Fitting an antibody to a mixed greasy and acidic surface

The target is a large polyvalent protein associated domain-containing protein from Halobacteria. Its site mixes hydrophobic side chains with acidic and other polar groups. Covering a greasy surface is generally favorable, but taking water away from a polar group has a cost unless a new partner replaces it. A binder has to balance the two.

Target sequence: MASYTTIEDWQDVEDGYVIDVTIRQTEDKKYPCGWDYSLHHGEVGGDTILRYDNAHEQTKGHERHTRNGVEIIEFPGMLTLYDRFQRETEEMSPVSWKWSE

Starting antibody Fv: VH: QVQLVQSGAEVKKPGASVKVSCKASGYTDTRYYMHWVRQAPGQGLEWVGWINFGSGKTFYAQKFRGRVTMTRDTSISTAYMELSRLRSDDTAVYYCARGLSSSRIFSFVFDPWGRGTLVTVSS VL: QAVLTQPPSVSGAPGQRVTISCTGSSSNNGGGYEMHWYQQLPGTAPKLLIYENYRRPSGVPDRFSGSKSGTSASLAITGLQAEDEADYYCQSLDLSLKAAVFGGGTQLTVL

Folding the sequences together gives this model.
Amino acid sequence: MASYTTIEDWQDVEDGYVIDVTIRQTEDKKYPCGWDYSLHHGEVGGDTILRYDNAHEQTKGHERHTRNGVEIIEFPGMLTLYDRFQRETEEMSPVSWKWSE
Amino acid sequence: QVQLVQSGAEVKKPGASVKVSCKASGYTDTRYYMHWVRQAPGQGLEWVGWINFGSGKTFYAQKFRGRVTMTRDTSISTAYMELSRLRSDDTAVYYCARGLSSSRIFSFVFDPWGRGTLVTVSS
Amino acid sequence: QAVLTQPPSVSGAPGQRVTISCTGSSSNNGGGYEMHWYQQLPGTAPKLLIYENYRRPSGVPDRFSGSKSGTSASLAITGLQAEDEADYYCQSLDLSLKAAVFGGGTQLTVL
């Protein structure tokens, strides 16, 4: 049986906007890269502004969602992708987010 | 790119305190974790703790809680580690090292490292 | 706290391949999810060599490679050179203690 280890699991809501982060490490073959992740920023109950996920990694790989559509990306590693998500969210978001915990 | 410049060697007596500095030279924002790692002569590496340079929040390894204090001065891009009630087995090189990621969980990858500060505690 | 076990020493001749093992204990609460490796040349600070099990930072030659399966990780060095003579440390994060854990180090001698 494949196991999952939670690395990040949190949500923050500010001024009608949300950040929702889930990162799990796994050896499940559904995730060849070794990570099950969802990095989301958007409007509460509304549009996605920026999202990275690999829910369909085996068939679609790694997806970047914006208002302009969906782009398949090359996975740069979980550390690099999480840093990228944070920087891009700061550029695209109307809210100043605090990331340090 | 970023260089970590540490203060010079210190010689202390048991019971004293030492404060080591680590200046980040080059362009750097404040969203990073500075870690401290020590190495006793001829021994391996031992993690001491971290400070979030932006918030000033700290977290220390259990062994050092109550004796270590980490601070920073954002105006001069400098982090500090102070160790009190020194004893001879605190003799070590004390390194600062930057977390590779600005996130806490992924900051436990250390790059770059300072050159180290030798602290010698002798009776 | 997690324990990372490395052989105290390994050796090899120039041009050969050596491996350095790093094995995590089962005594922690799932620590050691990612393995990182550092090279420490004599008299110098450690230098990041491998992170996230197998990724090389810019400037690290591809003759250095890493792998991990379960609680066991391995650093491989091919085309061994005299300048590779150093101490090598594995390092991981103990998730339950929220603390970095280093292996005891491996002294590589190039004969």

All structures and binding outcomes here are computed, not measured. Residues are numbered sequentially along each chain, without an antibody numbering scheme.

In the starting model, heavy-chain Phe106 rests against target Trp35, Met78, Leu79 and Tyr82, light-chain Glu52 hydrogen-bonds to the target's Leu79 backbone, and heavy-chain Arg31 pairs with target Glu90. Each candidate is built on the current lead, initially this design, and compared with it.

Is affinity gained or lost by changing heavy-chain Lys57 to Leu and Phe106 to Leu?

Prediction: A great deal is lost, and the lead stays. Lys57 only grazes target Glu101, whereas Phe106 covers the hydrophobic cluster. Leucine may be too small to replace the ring, but the candidate cannot be placed reliably on the target, and neither change is tested alone.

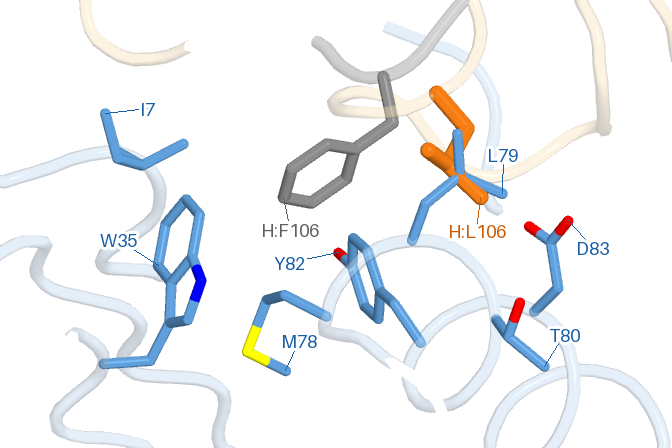
Heavy-chain Phe106 to Leu is overlaid on the lead's pose, with the old side chain gray, the new one orange and target residues, including Trp35, Leu79 and Tyr82, blue. Dashes in these pictures mark polar contacts in a single prediction; the description keeps to bonds found in a majority of the models.

For binding, is heavy-chain Ile105 to Tyr an upgrade or a downgrade?

Prediction: An upgrade, and Tyr105 enters the current lead. Isoleucine lies against target Ile7 and Glu8, while tyrosine keeps just the Ile7 contact. Its broad ring may cover that hydrophobic side chain better.

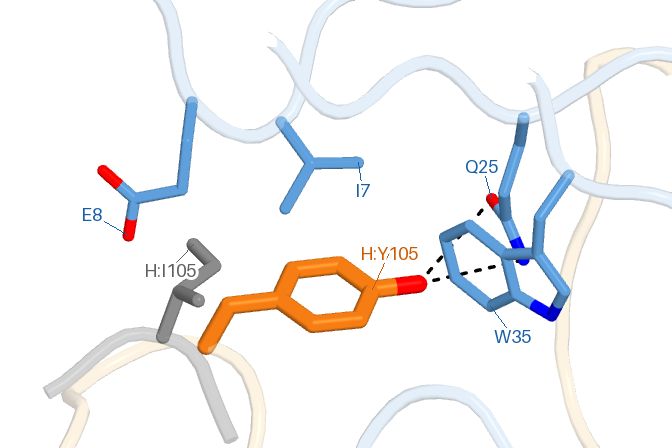
Heavy-chain Ile105 to Tyr is shown with target Ile7, Glu8, Gln25 and Trp35.

Does a candidate with heavy-chain Ser102 to Tyr and light-chain Glu52 to Met bind better or worse?

Prediction: Much worse, so it is set aside. In the lead, Ser102 has only marginal contacts, but Glu52 sits against target Leu79 and hydrogen-bonds to its backbone. Methionine is a poor substitute in such a bond. That is a plausible cause, though no dependable pose emerges and the bulky tyrosine could contribute.

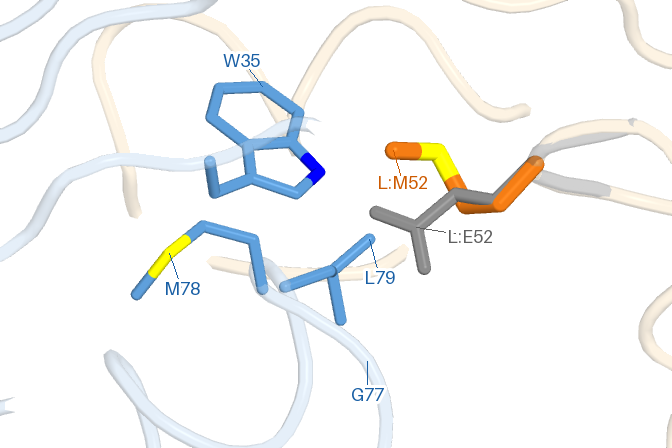
Light-chain Glu52 to Met is overlaid on the lead's pose beside target Met78 and Leu79.

Do heavy-chain Phe106 to Met and light-chain Gly32 to Thr raise or lower affinity?

Prediction: They lower it, and neither is kept. Met106 retains target Met78, Leu79 and Tyr82 but loses Trp35, suggesting that a ring spans the cluster better. Thr32 gains a backbone hydrogen bond to target Gln25. Elsewhere, heavy-chain Ser103 gains a bond to target Glu8 and heavy-chain Ser101 loses its bond to target Asp83, clouding the cause.

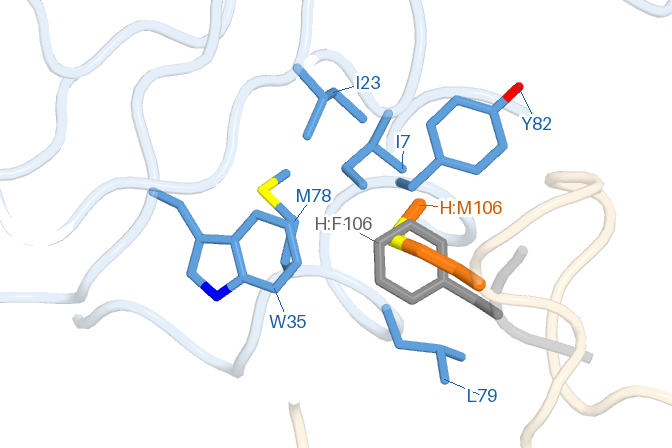
Heavy-chain Phe106 to Met appears among target Trp35, Met78, Leu79 and Tyr82.

Is heavy-chain Tyr33 to Arg with light-chain Gly32 to His a step up or down?

Prediction: A large step down, leaving the lead unchanged. Heavy-chain position 33 stays at the fringe, near target Glu101. His32 hydrogen-bonds to target Ser3 and meets Gln25 and Glu27, but heavy-chain Ser101 and Phe106 lose their packing against target Leu79 and Tyr82, respectively. New contacts at the edge may come at the center's expense.

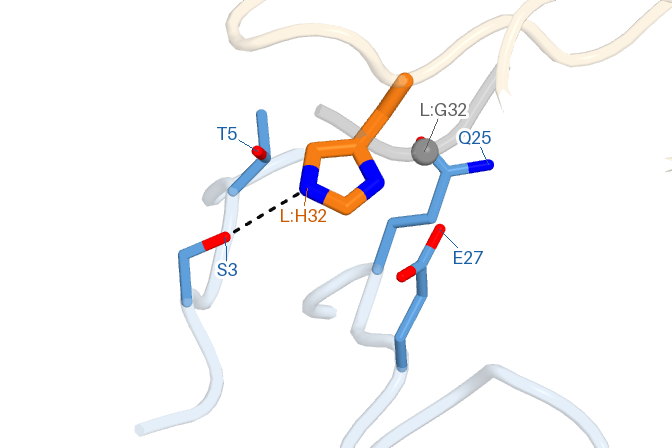
Light-chain Gly32 to His is shown with target Ser3, Thr5, Gln25 and Glu27.

Would a candidate with heavy-chain Tyr105 to Phe and light-chain Arg55 to Leu bind better or worse?

Prediction: Far worse, and both changes are dropped. Phe105 still meets target Ile7 but lacks the hydroxyl. Arg55 hydrogen-bonds to the target's Pro76 backbone and lies against Gly77, whereas Leu55 makes no lasting contact. Either loss could matter, and new contacts elsewhere apparently do not compensate.

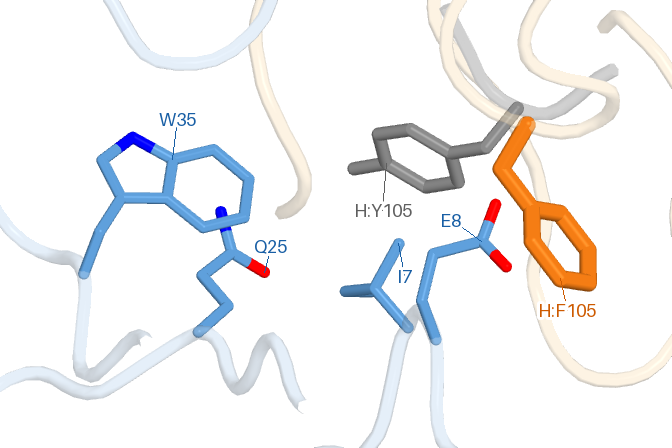
Heavy-chain Tyr105 to Phe appears beside target Ile7, Glu8, Gln25 and Trp35.

Does affinity rise or fall with heavy-chain Arg104 to Phe and light-chain Tyr33 to Thr?

Prediction: It rises, and both changes join the current lead. Arg104 has no stable partner on the target, and Phe104 only brushes target Ser100 and Glu101. Light-chain position 33 grazes target Gln25 before and after. These contacts do not explain the gain.

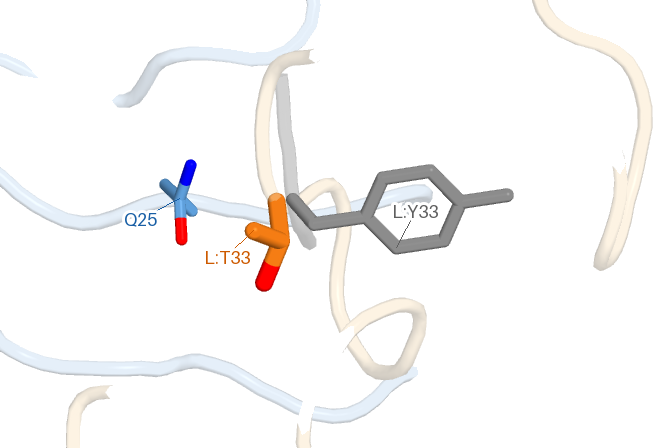
Light-chain Tyr33 to Thr is shown near target Gln25.

Is heavy-chain Arg31 to Tyr with light-chain Gly32 to Gln an upgrade or a downgrade?

Prediction: A large downgrade, so the lead stands. Tyr31 gives up the salt bridge to target Glu90 and merely skims Ser100. Gln32 loses the backbone hydrogen bond that Gly32 now makes to target Gln25. Both chains shed a polar contact, but that does not establish either contact as essential.

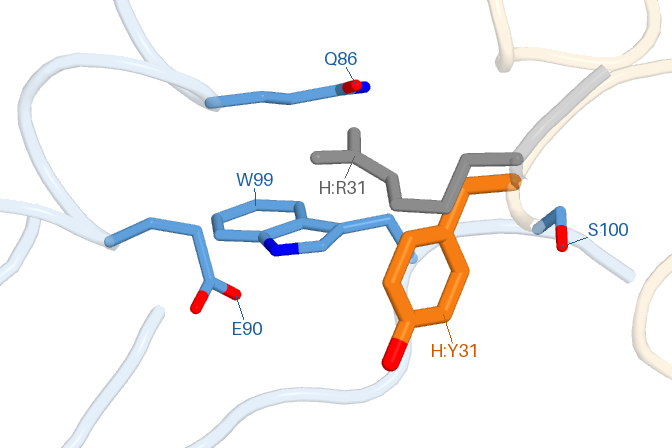
Heavy-chain Arg31 to Tyr appears with target Gln86, Glu90, Trp99 and Ser100.

Does binding improve or drop after changing light-chain Glu34 to Thr and Arg55 to Met?

Prediction: It improves, and both are carried forward. Thr34 and Met55 preserve packing against target Trp35 and Gly77, respectively, while giving up hydrogen bonds to Gln25 and the Pro76 backbone. Light-chain Glu52 gains a bond to the target's Met78 backbone. Heavy-chain Ser102 and Ser103 reach target Trp99, with Ser102 releasing target Gln86. The uncharged pair may let the whole interface settle more favorably.

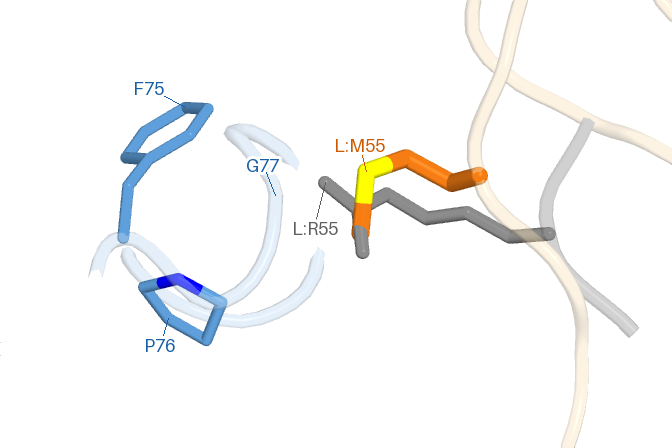
Light-chain Arg55 to Met is shown beside target Phe75, Pro76 and Gly77.

Is affinity gained or lost with heavy-chain Tyr105 to Phe and light-chain Leu95 to Phe?

Prediction: It is lost, and the lead is retained. Phe105 keeps target Ile7, and Phe95 turns a faint contact with target Thr5 into packing against Thr5 and Ile7. The contacts offer no clear explanation. Both candidates carrying Phe105 fall behind, hinting that the hydroxyl matters, although each includes another change.

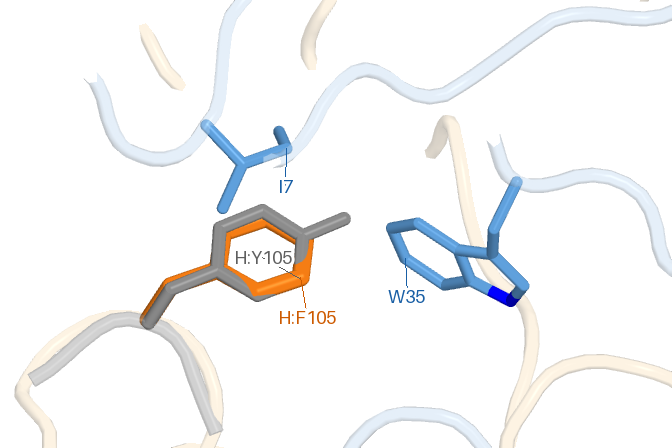
Heavy-chain Tyr105 to Phe appears with target Ile7 and Trp35.

Do heavy-chain Leu100 to Lys and light-chain Gly32 to Leu make an upgrade or a downgrade?

Prediction: Neither; this sideways move is not adopted. Lys100 still lies against target Leu79, probably using its hydrocarbon stem in place of leucine. Leu32 loses the backbone hydrogen bond that Gly32 now makes to target Thr5, while light-chain Thr34 picks up target Gln25.

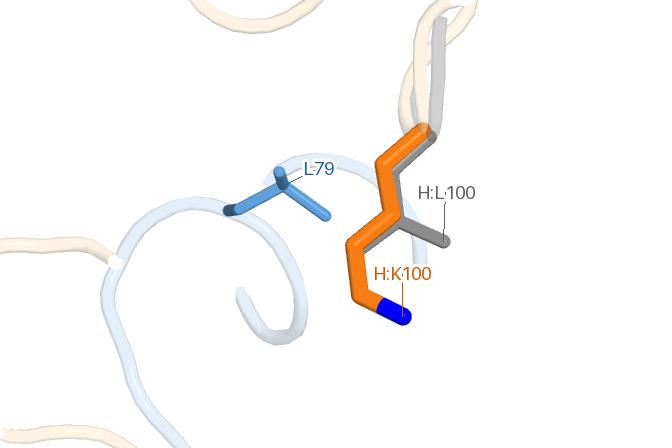
Heavy-chain Leu100 to Lys is shown beside target Leu79.

With heavy-chain Ser102 to Trp and Ser103 to Tyr, does the candidate hold the target more or less tightly than the current lead?

Prediction: Less tightly, so the serines stay. The rings preserve contacts with target Tyr82 and Trp99, and Trp102 adds target Gln86. However, the lead's salt bridge between heavy-chain Lys57 and target Glu101 disappears. The added bulk may disturb the neighboring fit.

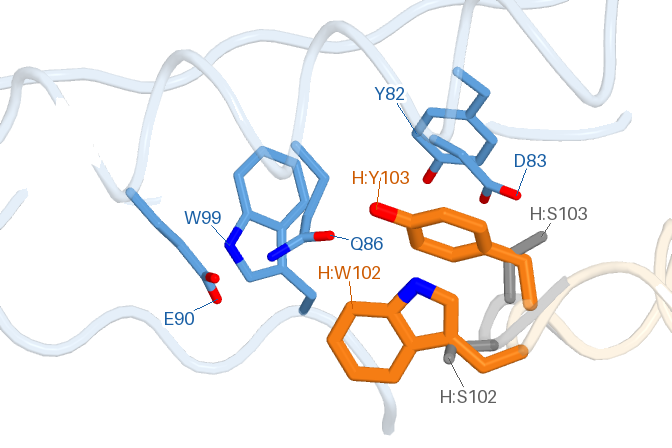
Heavy-chain Ser102 to Trp and Ser103 to Tyr appear with target Tyr82, Gln86 and Trp99.

Do heavy-chain Arg31 to Asn and Asn52 to Ala add or cost affinity?

Prediction: Neither gain nor loss, and the lead stays. Position 52 grazes target Glu101 either way. Asn31 loses the salt bridge to target Glu90, and the bridge from heavy-chain Lys57 to target Glu101 also goes. These charge pairs seem dispensable here, perhaps because water readily replaces them.

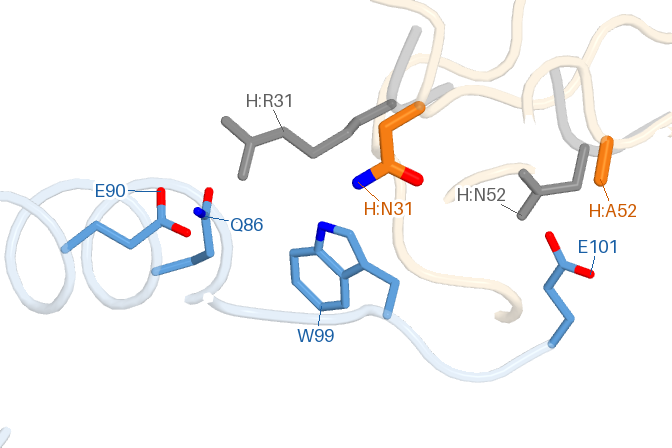
Heavy-chain Arg31 to Asn and Asn52 to Ala are shown with target Gln86, Glu90, Trp99 and Glu101.

Are light-chain Gly31 to Asp and Gly32 to Leu a step up or down?

Prediction: A step sideways, and neither is kept. Position 31 has no regular target partner in either form. Leu32 again loses the backbone bond to target Thr5, possibly offset by new packing elsewhere, including heavy-chain Phe106 against target Ile23.

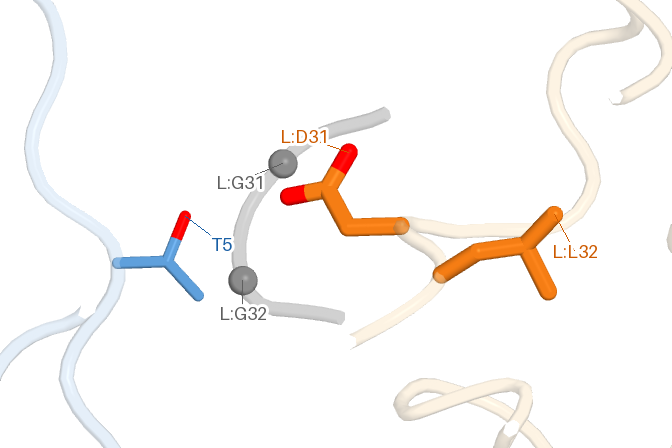
Light-chain Gly31 to Asp and Gly32 to Leu appear near target Thr5, with the lead overlaid on the candidate's pose.

Would heavy-chain Arg31 to Lys and Leu100 to Tyr give a better or worse binder?

Prediction: A worse one, which is set aside. Lys31 keeps the charge but loses the bridge to target Glu90. Tyr100 still meets target Leu79, which gains light-chain Tyr51 as a neighbor and loses heavy-chain Ser101. Since losing the bridge is tolerated in an earlier candidate, rearranged packing seems the likelier cause.

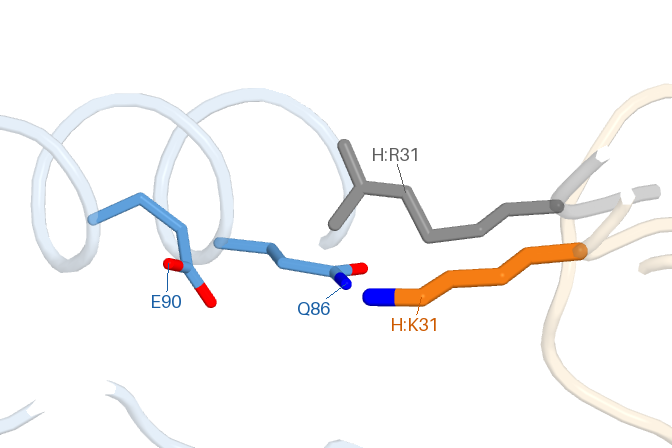
Heavy-chain Arg31 to Lys is shown near target Gln86 and Glu90.

Does light-chain Glu52 to Leu gain or lose affinity?

Prediction: It loses heavily, and Glu52 stays. Glutamate nestles against target Trp35, Met78 and Leu79 and hydrogen-bonds to the backbone of the latter two. They begin a helix, where free backbone NH groups typically welcome a carboxylate. Leucine cannot accept those bonds, which probably explains why the candidate has no reliable pose.

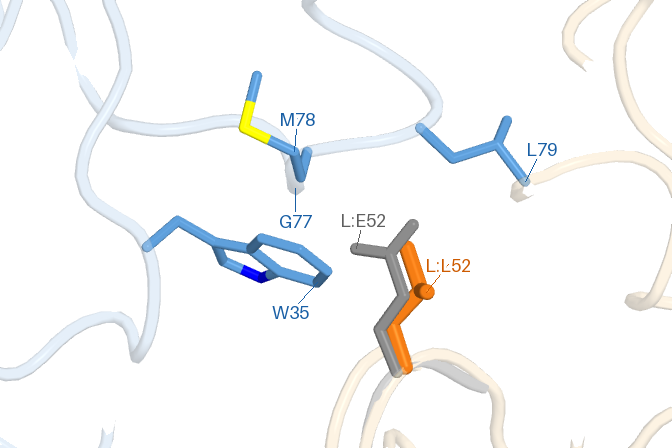
Light-chain Glu52 to Leu is overlaid on the lead's pose near target Trp35, Gly77, Met78 and Leu79.

Is heavy-chain Asn52 to Phe an upgrade or a downgrade?

Prediction: Neither, so the lead is unchanged. Asparagine only brushes target Glu101, and phenylalanine finds no consistent partner. This position appears too peripheral to matter much.

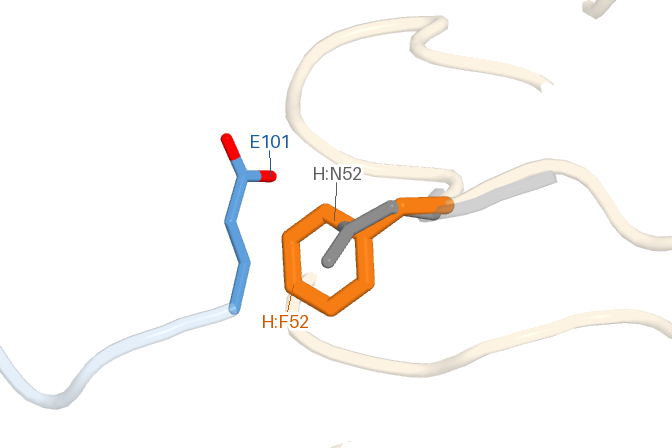
Heavy-chain Asn52 to Phe is shown with target Glu101.

Does binding strengthen or weaken with heavy-chain Tyr105 to Ile and light-chain Thr34 to Glu?

Prediction: It weakens greatly, and both are rejected. In the lead, Tyr105 rests against target Ile7 and Thr34 against target Trp35. Restoring the starting residues leaves no trustworthy pose. This agrees with the earlier predicted gains, without showing which reversal costs more.

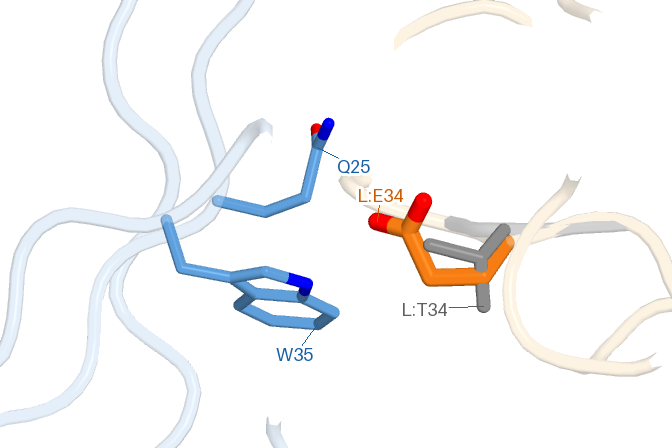
Light-chain Thr34 to Glu is overlaid on the lead's pose beside target Gln25 and Trp35.

The best design overall carries heavy-chain Arg104 to Phe and Ile105 to Tyr, with light-chain Tyr33 to Thr, Glu34 to Thr and Arg55 to Met. Its interface is modelled with confidence, and it is predicted to bind far better than the start.

Final sequence: VH: QVQLVQSGAEVKKPGASVKVSCKASGYTDTRYYMHWVRQAPGQGLEWVGWINFGSGKTFYAQKFRGRVTMTRDTSISTAYMELSRLRSDDTAVYYCARGLSSSFYFSFVFDPWGRGTLVTVSS VL: QAVLTQPPSVSGAPGQRVTISCTGSSSNNGGGTTMHWYQQLPGTAPKLLIYENYMRPSGVPDRFSGSKSGTSASLAITGLQAEDEADYYCQSLDLSLKAAVFGGGTQLTVL

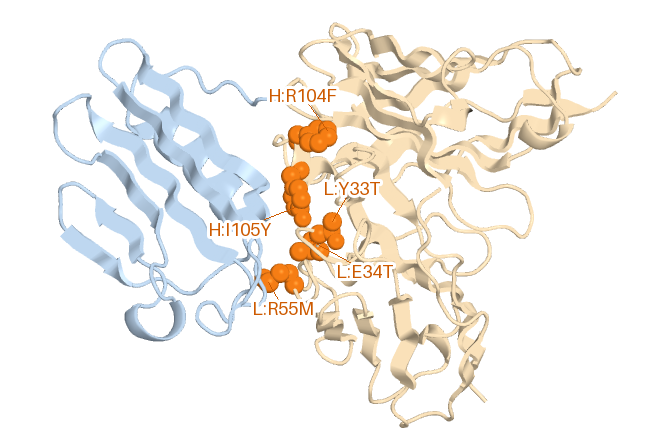
The whole final complex shows the target in pale blue, the binder in pale orange and the changed side chains as orange spheres.

For this target, the predictions favor hydrophobic coverage around a polar anchor. The best-supported choices, each tested alone, are glutamate at light-chain 52 for the target's Met78 and Leu79 backbone, and tyrosine at heavy-chain 105 against target Ile7. Paired changes suggest keeping phenylalanine at heavy-chain 106 to span target Trp35, Met78, Leu79 and Tyr82, a hydrocarbon stretch at heavy-chain 100 beside target Leu79, and small residues at heavy-chain 102 and 103 near target Trp99. Uncharged light-chain Thr34 and Met55 are favored together, against target Trp35 and Gly77. Heavy-chain Phe104 and light-chain Thr33 are also favored as a pair, for unclear reasons.

The predictions argue against making the glutamate anchor hydrophobic, replacing the central rings, or crowding their neighbors with more aromatic bulk. They give little reason to chase outlying salt bridges or extra edge contacts, particularly when the central packing shifts to accommodate them.